The target is a DUF306 domain-containing protein from Ascidiaceihabitans, possibly a single domain of it: MKYLAFVLAFYATACTSDDVSQYDSTADTVWTLVTLDGTPFPAKATLTFPTSGQLAGRAPCNAYRAEQTAPYPAFAAGPILSTKAACPNLPLEQRYLKALGEVTHADITKTTLILTSTNGRTLQFKPDD

The starting binder is a nanobody, numbered sequentially along its chain: EVQLVESGGGLVQTGDSLRLSCAASGSDISDNSVAWFRQAPGKQRELVARVGIKGYLVYADFAKVRFTISRDTAKQTVYLQMSSLRPEDTAVYYCAVFSIRGNYWGQGTQVTVSS

Co-folded model of the target and the binder:
Amino acid sequence: MKYLAFVLAFYATACTSDDVSQYDSTADTVWTLVTLDGTPFPAKATLTFPTSGQLAGRAPCNAYRAEQTAPYPAFAAGPILSTKAACPNLPLEQRYLKALGEVTHADITKTTLILTSTNGRTLQFKPDD
Amino acid sequence: EVQLVESGGGLVQTGDSLRLSCAASGSDISDNSVAWFRQAPGKQRELVARVGIKGYLVYADFAKVRFTISRDTAKQTVYLQMSSLRPEDTAVYYCAVFSIRGNYWGQGTQVTVSS
């Protein structure tokens, strides 16, 4: 029955190839960090998905960008490139960018972005007003 | 405000099945990311399974074949069905709810799998 193999191919095709930028976010959406590991983050950090395969934002001291091509719900920031300004919040920036490099999964809606790692690390964002 | 109570752990034999339950109160779990984590003695806590707000499922590699996460929003309960249990599955299992309001964790339930 040659036609049965045809059916199995259909379920593999659509849902796993798109990255997080294709789900409930727009190029204009600015995600503002609310919590790191469940604790309110005491500085401003933002995350955007300006185009497919890319992330960018402002950490507490610096602008940053990276590639992000993992298919949703996976998430994997590539090497993070940032500017090199020093400011009093540099330790918080380092905590944020380290956590962003460690997270492996995304859960996104129009009002919530949650990034998580396999050991329970979390970054939780809401859209900017 | 969100409270999580795990149950269903215990001592079982290699090859057995076990269902863990996590009763949630104080928030609607259909609006949240929910997960099971585990921690064995001397090891770091590790993800077992997650169900996202829109229902996307994530499993650790060790869990993909043998474990199933589900949620019952009418009962406000998250489940972990475990089958073909092995001694290396011995750990404390934690239920977690991740929401915009914060992260919530249960106290954990012990699962011990003997040879």
């Amino acid at each position: 029955m040659k036609y049965l193999a045809f059916v199995l191919a259909f379920y593999a095709t659509a849902c796993t190839s798109d990255d997080v930028s294709q789900y409930d976010s727009t190029a204009d959406t600015v995600w503002t960090l609310v919590t790191l590991d469940g604790t309110p983050f005491p500085a401003k950090a933002t995350l955007t998905f300006p185009t497919s395969g890319q992330l960018a934002g402002r950490a507490p001291c610096n602008a940053y960008r990276a590639e992000q091509t993992a298919p949703y719900p996976a998430f994997a920031a590539g090497p993070i490139l940032s500017t090199k300004a020093a400011c009093p919040n540099l330790p918080l920036e380092q905590r944020y960018l380290k956590a962003l490099g460690e997270v492996t999964h995304a859960d996104i809606t129009k009002t919530t972005l949650i990034l998580t790692s396999t050991n329970g690390r979390t970054l939780q964002f809401k859209p900017d007003d | 405000e969100v409270q999580l109570v795990e149950s269903g752990g215990g001592l079982v034999q290699t090859g057995d099945s076990l269902r863990l339950s996590c009763a949630a109160s104080g928030s609607d779990i259909s609006d949240n990311s929910v997960a099971w984590f585990r921690q064995a003695p001397g090891k770091q806590r590790e993800l077992v399974a997650r169900v996202g707000i829109k229902g996307y499922l994530v499993y650790a590699d060790f869990a993909k074949v043998r474990f199933t996460i589900s949620r019952d929003t009418a009962k406000q309960t998250v489940y972990l069905q475990m089958s073909s249990l092995r001694p290396e599955d011995t750990a404390v299992y934690y239920c977690a709810v991740f929401s915009i309001r914060g992260n919530y964790w249960g106290q954990g339930t012990q699962v011990t799998v003997s040879s």

The site spans target strands bearing Val34, His105, Asp107 and Gln124, and loops bearing Asp24, Tyr72 and Thr118. All structures and binding effects here are model predictions, and experiments might disagree. Each variant is built from, and compared with, the best design so far, called the incumbent.

## Positions 99 and 103

What happens when CDR3 takes serine 99 to glycine and asparagine 103 to valine? Ser99's backbone hydrogen-bonds to target Gln124, while Asn103 rests on Gly38 and hydrogen-bonds to Thr122 and Gln124.

The variant is predicted to bind much more weakly, with no reliable pose. Valine's side chain cannot hydrogen-bond and glycine may loosen the loop, so either could be responsible.

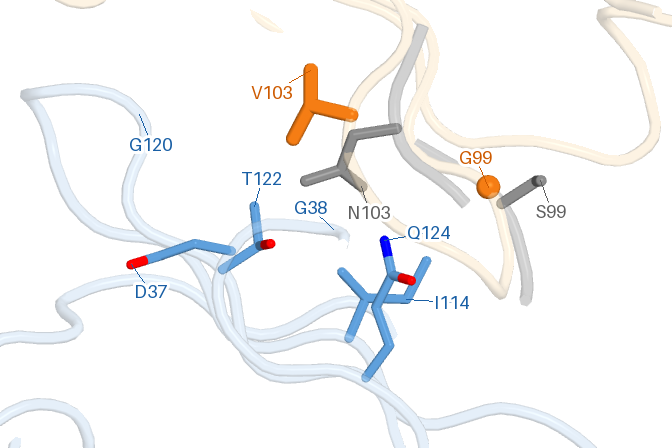
Serine 99 to glycine and asparagine 103 to valine on the earlier pose, near target Thr122 and Gln124, with old side chains gray, new ones orange and target residues blue. In every panel, a dashed line is a polar contact in that particular model; only those that persist from model to model count as bonds in the text.

## Positions 32 and 99

How about asparagine 32 to tyrosine in CDR1, with serine 99 to threonine? Asn32 has no steady target contact, and Ser99 has its backbone bond.

Predicted to bind more tightly, this variant becomes the incumbent. Tyr32 makes no steady contact either, and Thr99 keeps the bond. Neighboring Ile100 gains a backbone hydrogen bond to target Thr35 and packing against Lys126. Branched threonine may steady the loop, though the replacements are not tested separately.

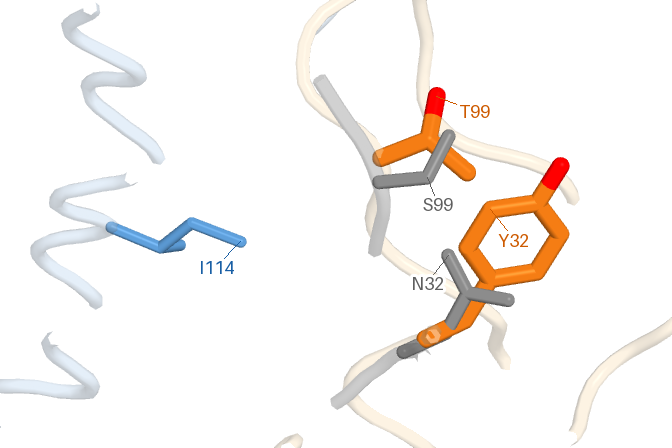
Asparagine 32 to tyrosine and serine 99 to threonine, with target Ile114.

## Positions 58 and 103

What follows from valine 58 to threonine and asparagine 103 to serine? Val58, in CDR2, lies against target Pro73 and His105. Asn103 now packs on Thr122 as well as Gly38.

Predicted binding is far weaker. Thr58 retains only His105, Ser103 keeps the hydrogen bonds but not the packing, and Ile100 loses its bond to target Thr35. New contacts from binder Gly102 and Trp105 apparently cannot compensate for the looser fit.

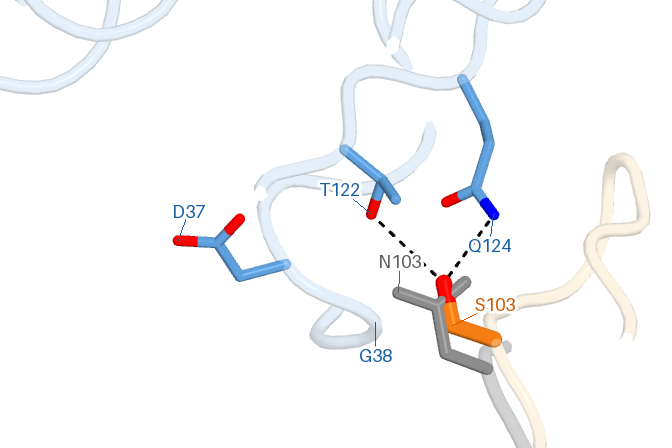
Asparagine 103 to serine, with target Gly38, Thr122 and Gln124.

## Positions 52 and 100

What do glycine 52 to valine and isoleucine 100 to methionine do? Gly52, in CDR2, grazes target Asp107. Ile100 packs against Val34, Phe125 and Lys126 and bonds to Thr35.

This pair is predicted to bind much more weakly. Val52 meets Asp107 and Met100 additionally reaches Thr112 and Gln124, but the Thr35 bond disappears, as does Ile53's contact with target Thr112. Flexible methionine may hold the loop less well than isoleucine.

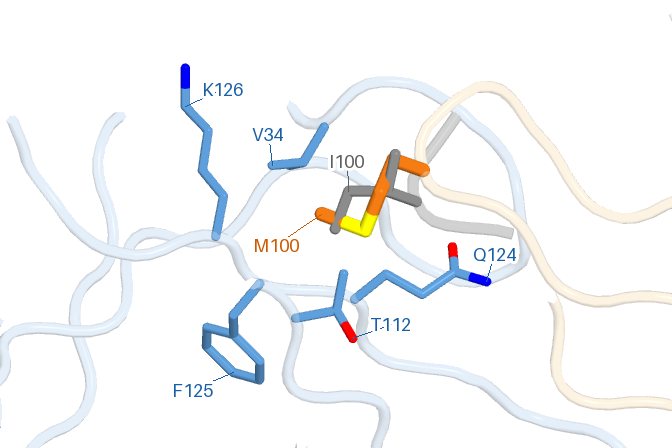
Isoleucine 100 to methionine, with target Val34, Phe125 and Lys126.

## Positions 54 and 103

Next, what of lysine 54 to serine and asparagine 103 to threonine? Lys54, in CDR2, forms a salt bridge with target Asp24 and leans on Thr109. Asn103 holds Thr122 and Gln124.

The prediction is far weaker binding and an uncertain pose. Serine lacks the charge for that bridge, and threonine may fit poorly at 103.

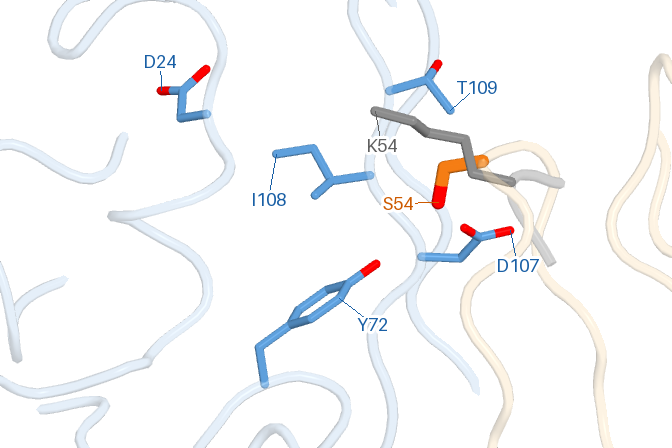
Lysine 54 to serine, with target Asp24 and Thr109.

## Positions 33 and 53

How do serine 33 to arginine and isoleucine 53 to phenylalanine fare? Both old residues hydrogen-bond to target Asp107, Ile53 through its backbone, and Ile53 also packs against Asp107, Thr109 and Thr112.

The variant finds no dependable pose and is predicted to bind much more weakly. Arginine could pair with aspartate, but two larger side chains probably crowd this spot.

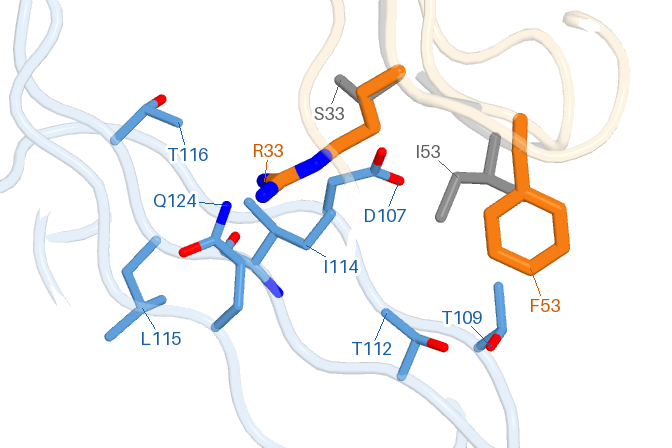
Serine 33 to arginine and isoleucine 53 to phenylalanine on the earlier pose, near target Asp107 and Thr109.

## Positions 52 and 101

What comes of glycine 52 to arginine and arginine 101 to lysine? Gly52 just brushes target Asp107, and Arg101, in CDR3, skims Thr35 and Gly38.

Binding is predicted to be far weaker, and the placement is unclear. Lysine preserves the charge at 101, so suspicion falls on burying a long, charged arginine at 52.

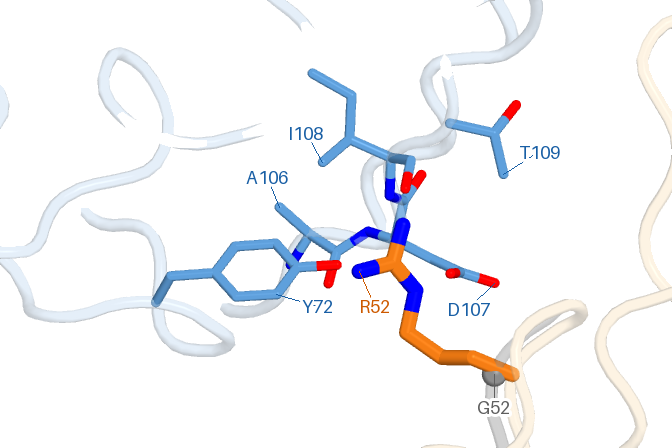
Glycine 52 to arginine on the earlier pose, near target Tyr72 and Asp107.

## Positions 100 and 103

What if isoleucine 100 to glutamate accompanies asparagine 103 to serine? Ile100 sits against target Val34, Phe125 and Lys126, and Asn103 against Gly38 and Thr122.

Much weaker binding is predicted, without a settled pose. Glutamate brings charge to a partly hydrophobic patch, a likely cost, although Ser103 has already appeared in a losing variant.

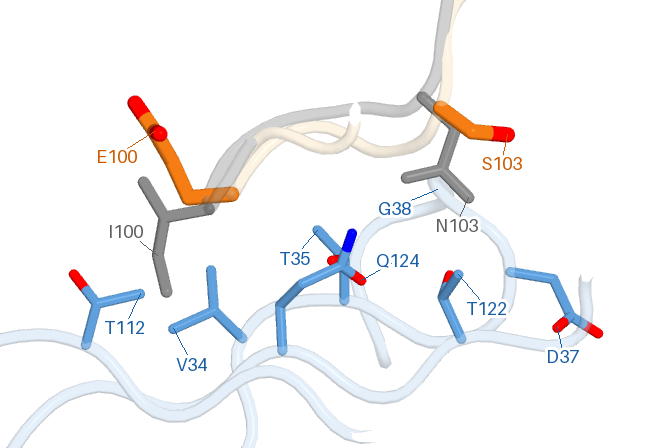
Isoleucine 100 to glutamate and asparagine 103 to serine on the earlier pose, near target Val34 and Gln124.

## Positions 98 and 100

Where do phenylalanine 98 to asparagine and isoleucine 100 to valine lead? Phe98, in CDR3, covers target Thr116 and Thr122, while Ile100 occupies the patch around Val34.

This variant is predicted to bind far more weakly, its pose unresolved. Both replacements remove nonpolar surface, plausibly leaving the target's strands poorly covered.

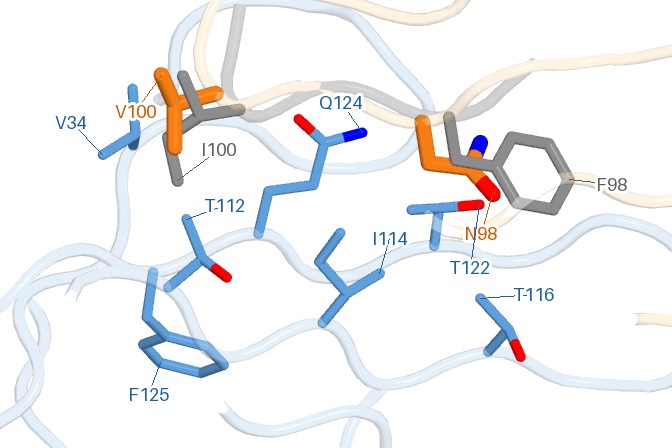
Phenylalanine 98 to asparagine and isoleucine 100 to valine, with target Val34, Thr116 and Thr122.

## Positions 99 and 103 again

And threonine 99 to tyrosine with asparagine 103 to isoleucine? Both old residues hydrogen-bond to target Gln124, and Asn103 also to Thr122.

No trustworthy pose emerges, and predicted binding is much weaker. Isoleucine cannot supply asparagine's side-chain bonds, and tyrosine's ring may disturb the loop.

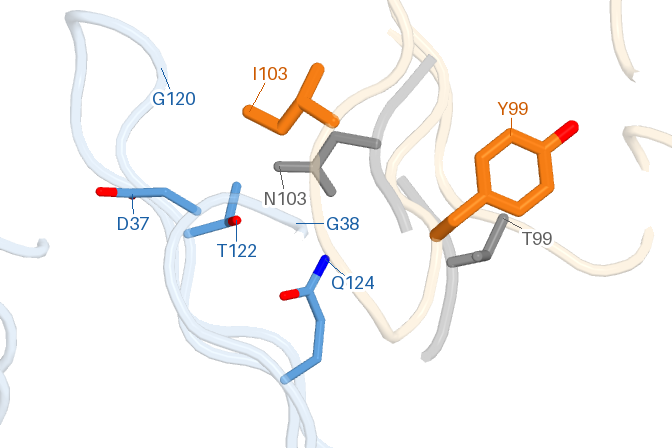
Threonine 99 to tyrosine and asparagine 103 to isoleucine on the earlier pose, near target Thr122 and Gln124.

## Positions 52 and 54

What results from glycine 52 to phenylalanine and lysine 54 to asparagine? Gly52 scarcely meets target Asp107, while Lys54 pairs with Asp24.

The variant is predicted to bind much more weakly. Phe52 contacts target Pro73, His105, Ala106 and Asp107, and Asn54 hydrogen-bonds to Tyr72. The salt bridge is gone, however, along with Ser33's bond to Asp107. The lost charge or the ring's bulk may outweigh the added packing.

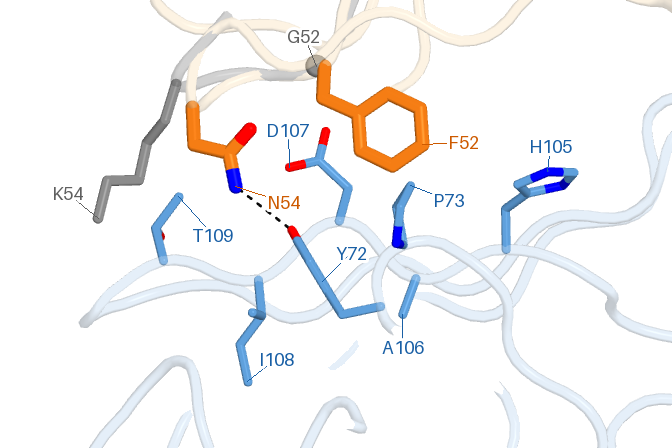
Glycine 52 to phenylalanine and lysine 54 to asparagine, with target Tyr72, Pro73 and Asp107.

## Positions 101 and 103

What about arginine 101 to histidine and asparagine 103 to glutamine? Arg101 lightly touches target Thr35 and Gly38, and Asn103 bonds to Thr122 and Gln124.

Predicted binding drops sharply, and the pose is in doubt. Glutamine keeps the amide but adds a carbon, hinting that reach matters at 103, though histidine may share the blame.

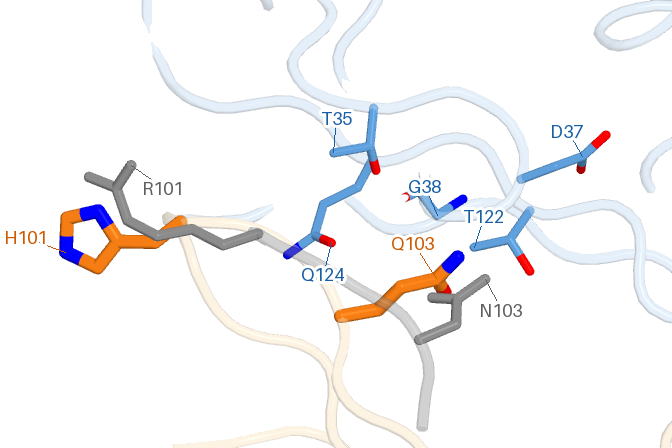
Arginine 101 to histidine and asparagine 103 to glutamine, with target Thr35, Thr122 and Gln124.

## Positions 52 and 101 again

How does glycine 52 to leucine work with arginine 101 to asparagine? The old residues make only glancing contact, Gly52 with target Asp107 and Arg101 with Thr35 and Gly38.

The variant is predicted to bind more tightly and takes over as incumbent. Leu52 packs against target Pro73 and Asp107, while Asn101 stays peripheral. Arg50 gains packing on Thr116, though Ser33 loses Asp107, Ile53 loses Thr112 and Val58 loses Pro73. Leucine may fill a gap better than valine, arginine or phenylalanine, but each came with a different second replacement.

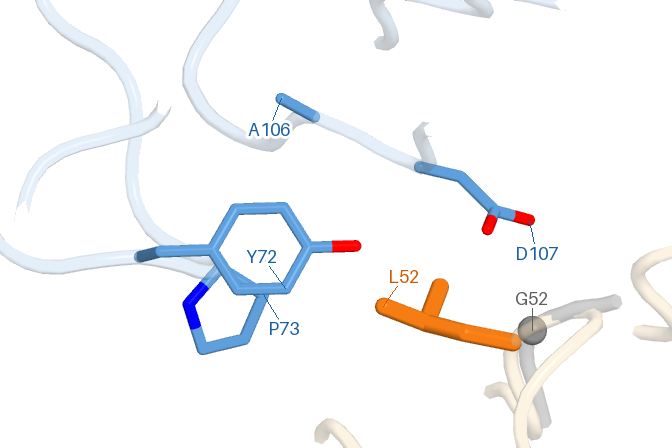
Glycine 52 to leucine, with target Pro73 and Asp107.

## Positions 50 and 56

What happens in CDR2 with arginine 50 to methionine and tyrosine 56 to isoleucine? Arg50 forms a salt bridge with target Asp107 and both bonds to and packs on Thr116. Tyr56 lies against Tyr72.

Tighter binding is predicted, making this the incumbent. Met50 settles against target His105, Ile56 keeps Tyr72, Ser33 regains Asp107 and Val58 regains Pro73. Nonpolar packing beside Leu52 may be worth more than a salt bridge that is costly to bury.

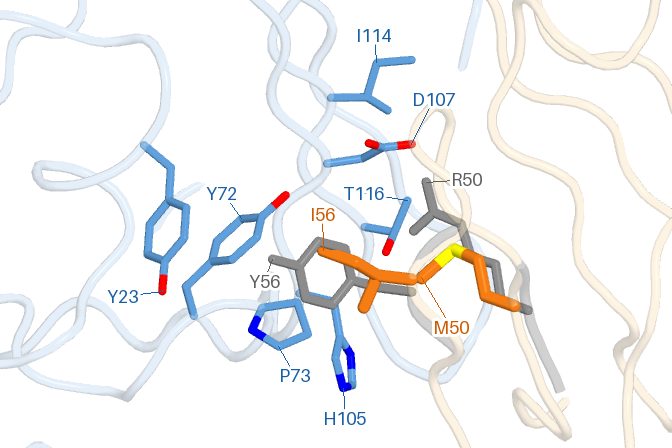
Arginine 50 to methionine and tyrosine 56 to isoleucine, with target Tyr72, His105 and Asp107.

## Positions 53 and 102

What follows isoleucine 53 to asparagine and glycine 102 to leucine? Ile53 bonds through its backbone to target Asp107 and packs there and on Thr109. Gly102, in CDR3, grazes Gly38 and Gln124.

The variant is predicted to bind far more weakly and cannot be placed reliably. Asparagine gives up nonpolar packing, and leucine may strain a turn that suits glycine.

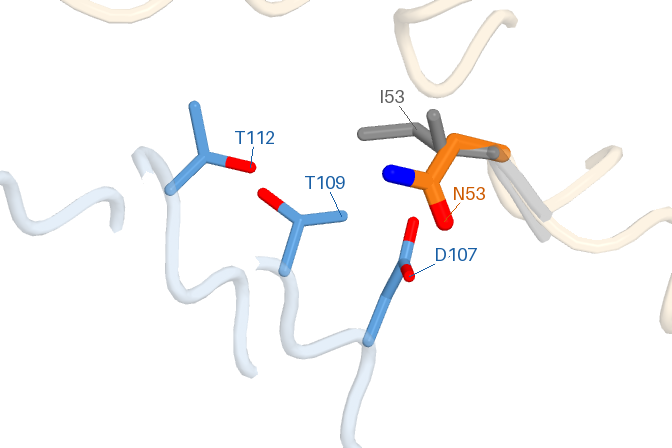
Isoleucine 53 to asparagine, with target Asp107, Thr109 and Thr112.

## What the predictions favor

The best design carries Tyr32, Met50, Leu52, Ile56, Thr99 and Asn101. It is predicted to bind much more tightly than the start, with a confidently modelled interface: EVQLVESGGGLVQTGDSLRLSCAASGSDISDYSVAWFRQAPGKQRELVAMVLIKGILVYADFAKVRFTISRDTAKQTVYLQMSSLRPEDTAVYYCAVFTINGNYWGQGTQVTVSS

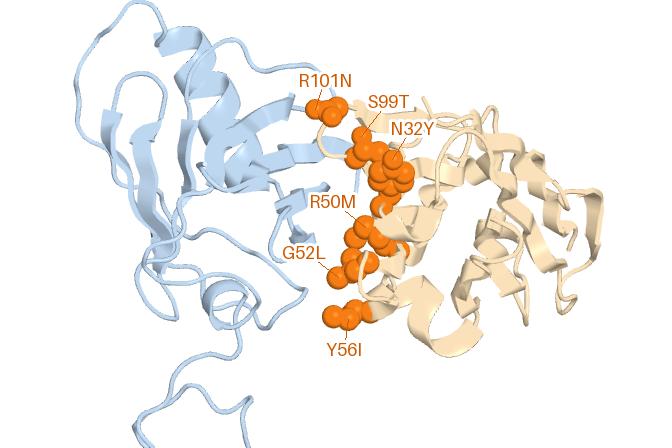
The final complex, target pale blue and binder pale orange, with side chains that differ from the start as orange spheres.

Since replacements come in pairs, individual preferences remain inferences. In CDR2, the predictions favor medium-sized nonpolar side chains at 50, 52, 56 and 58, covering target Tyr72, Pro73 and His105. Ser33 and Ile53 hold target Asp107, and a positive charge at 54 meets Asp24. Framework Phe37, Arg45 and Leu47, never varied, engage the target's Thr118 to Gly120 loop.

In CDR3, they favor an aromatic ring at 98 over target Ile114, Thr116 and Thr122, threonine at 99 bonding through its backbone to Gln124, isoleucine at 100 against Val34 and Phe125, and asparagine at 103 bonding to Thr122 and Gln124. They argue against replacing Asn103 or Lys54, putting charge at 52 or 100, making 53, 58 or 98 polar, and adding bulk at 33 or 102.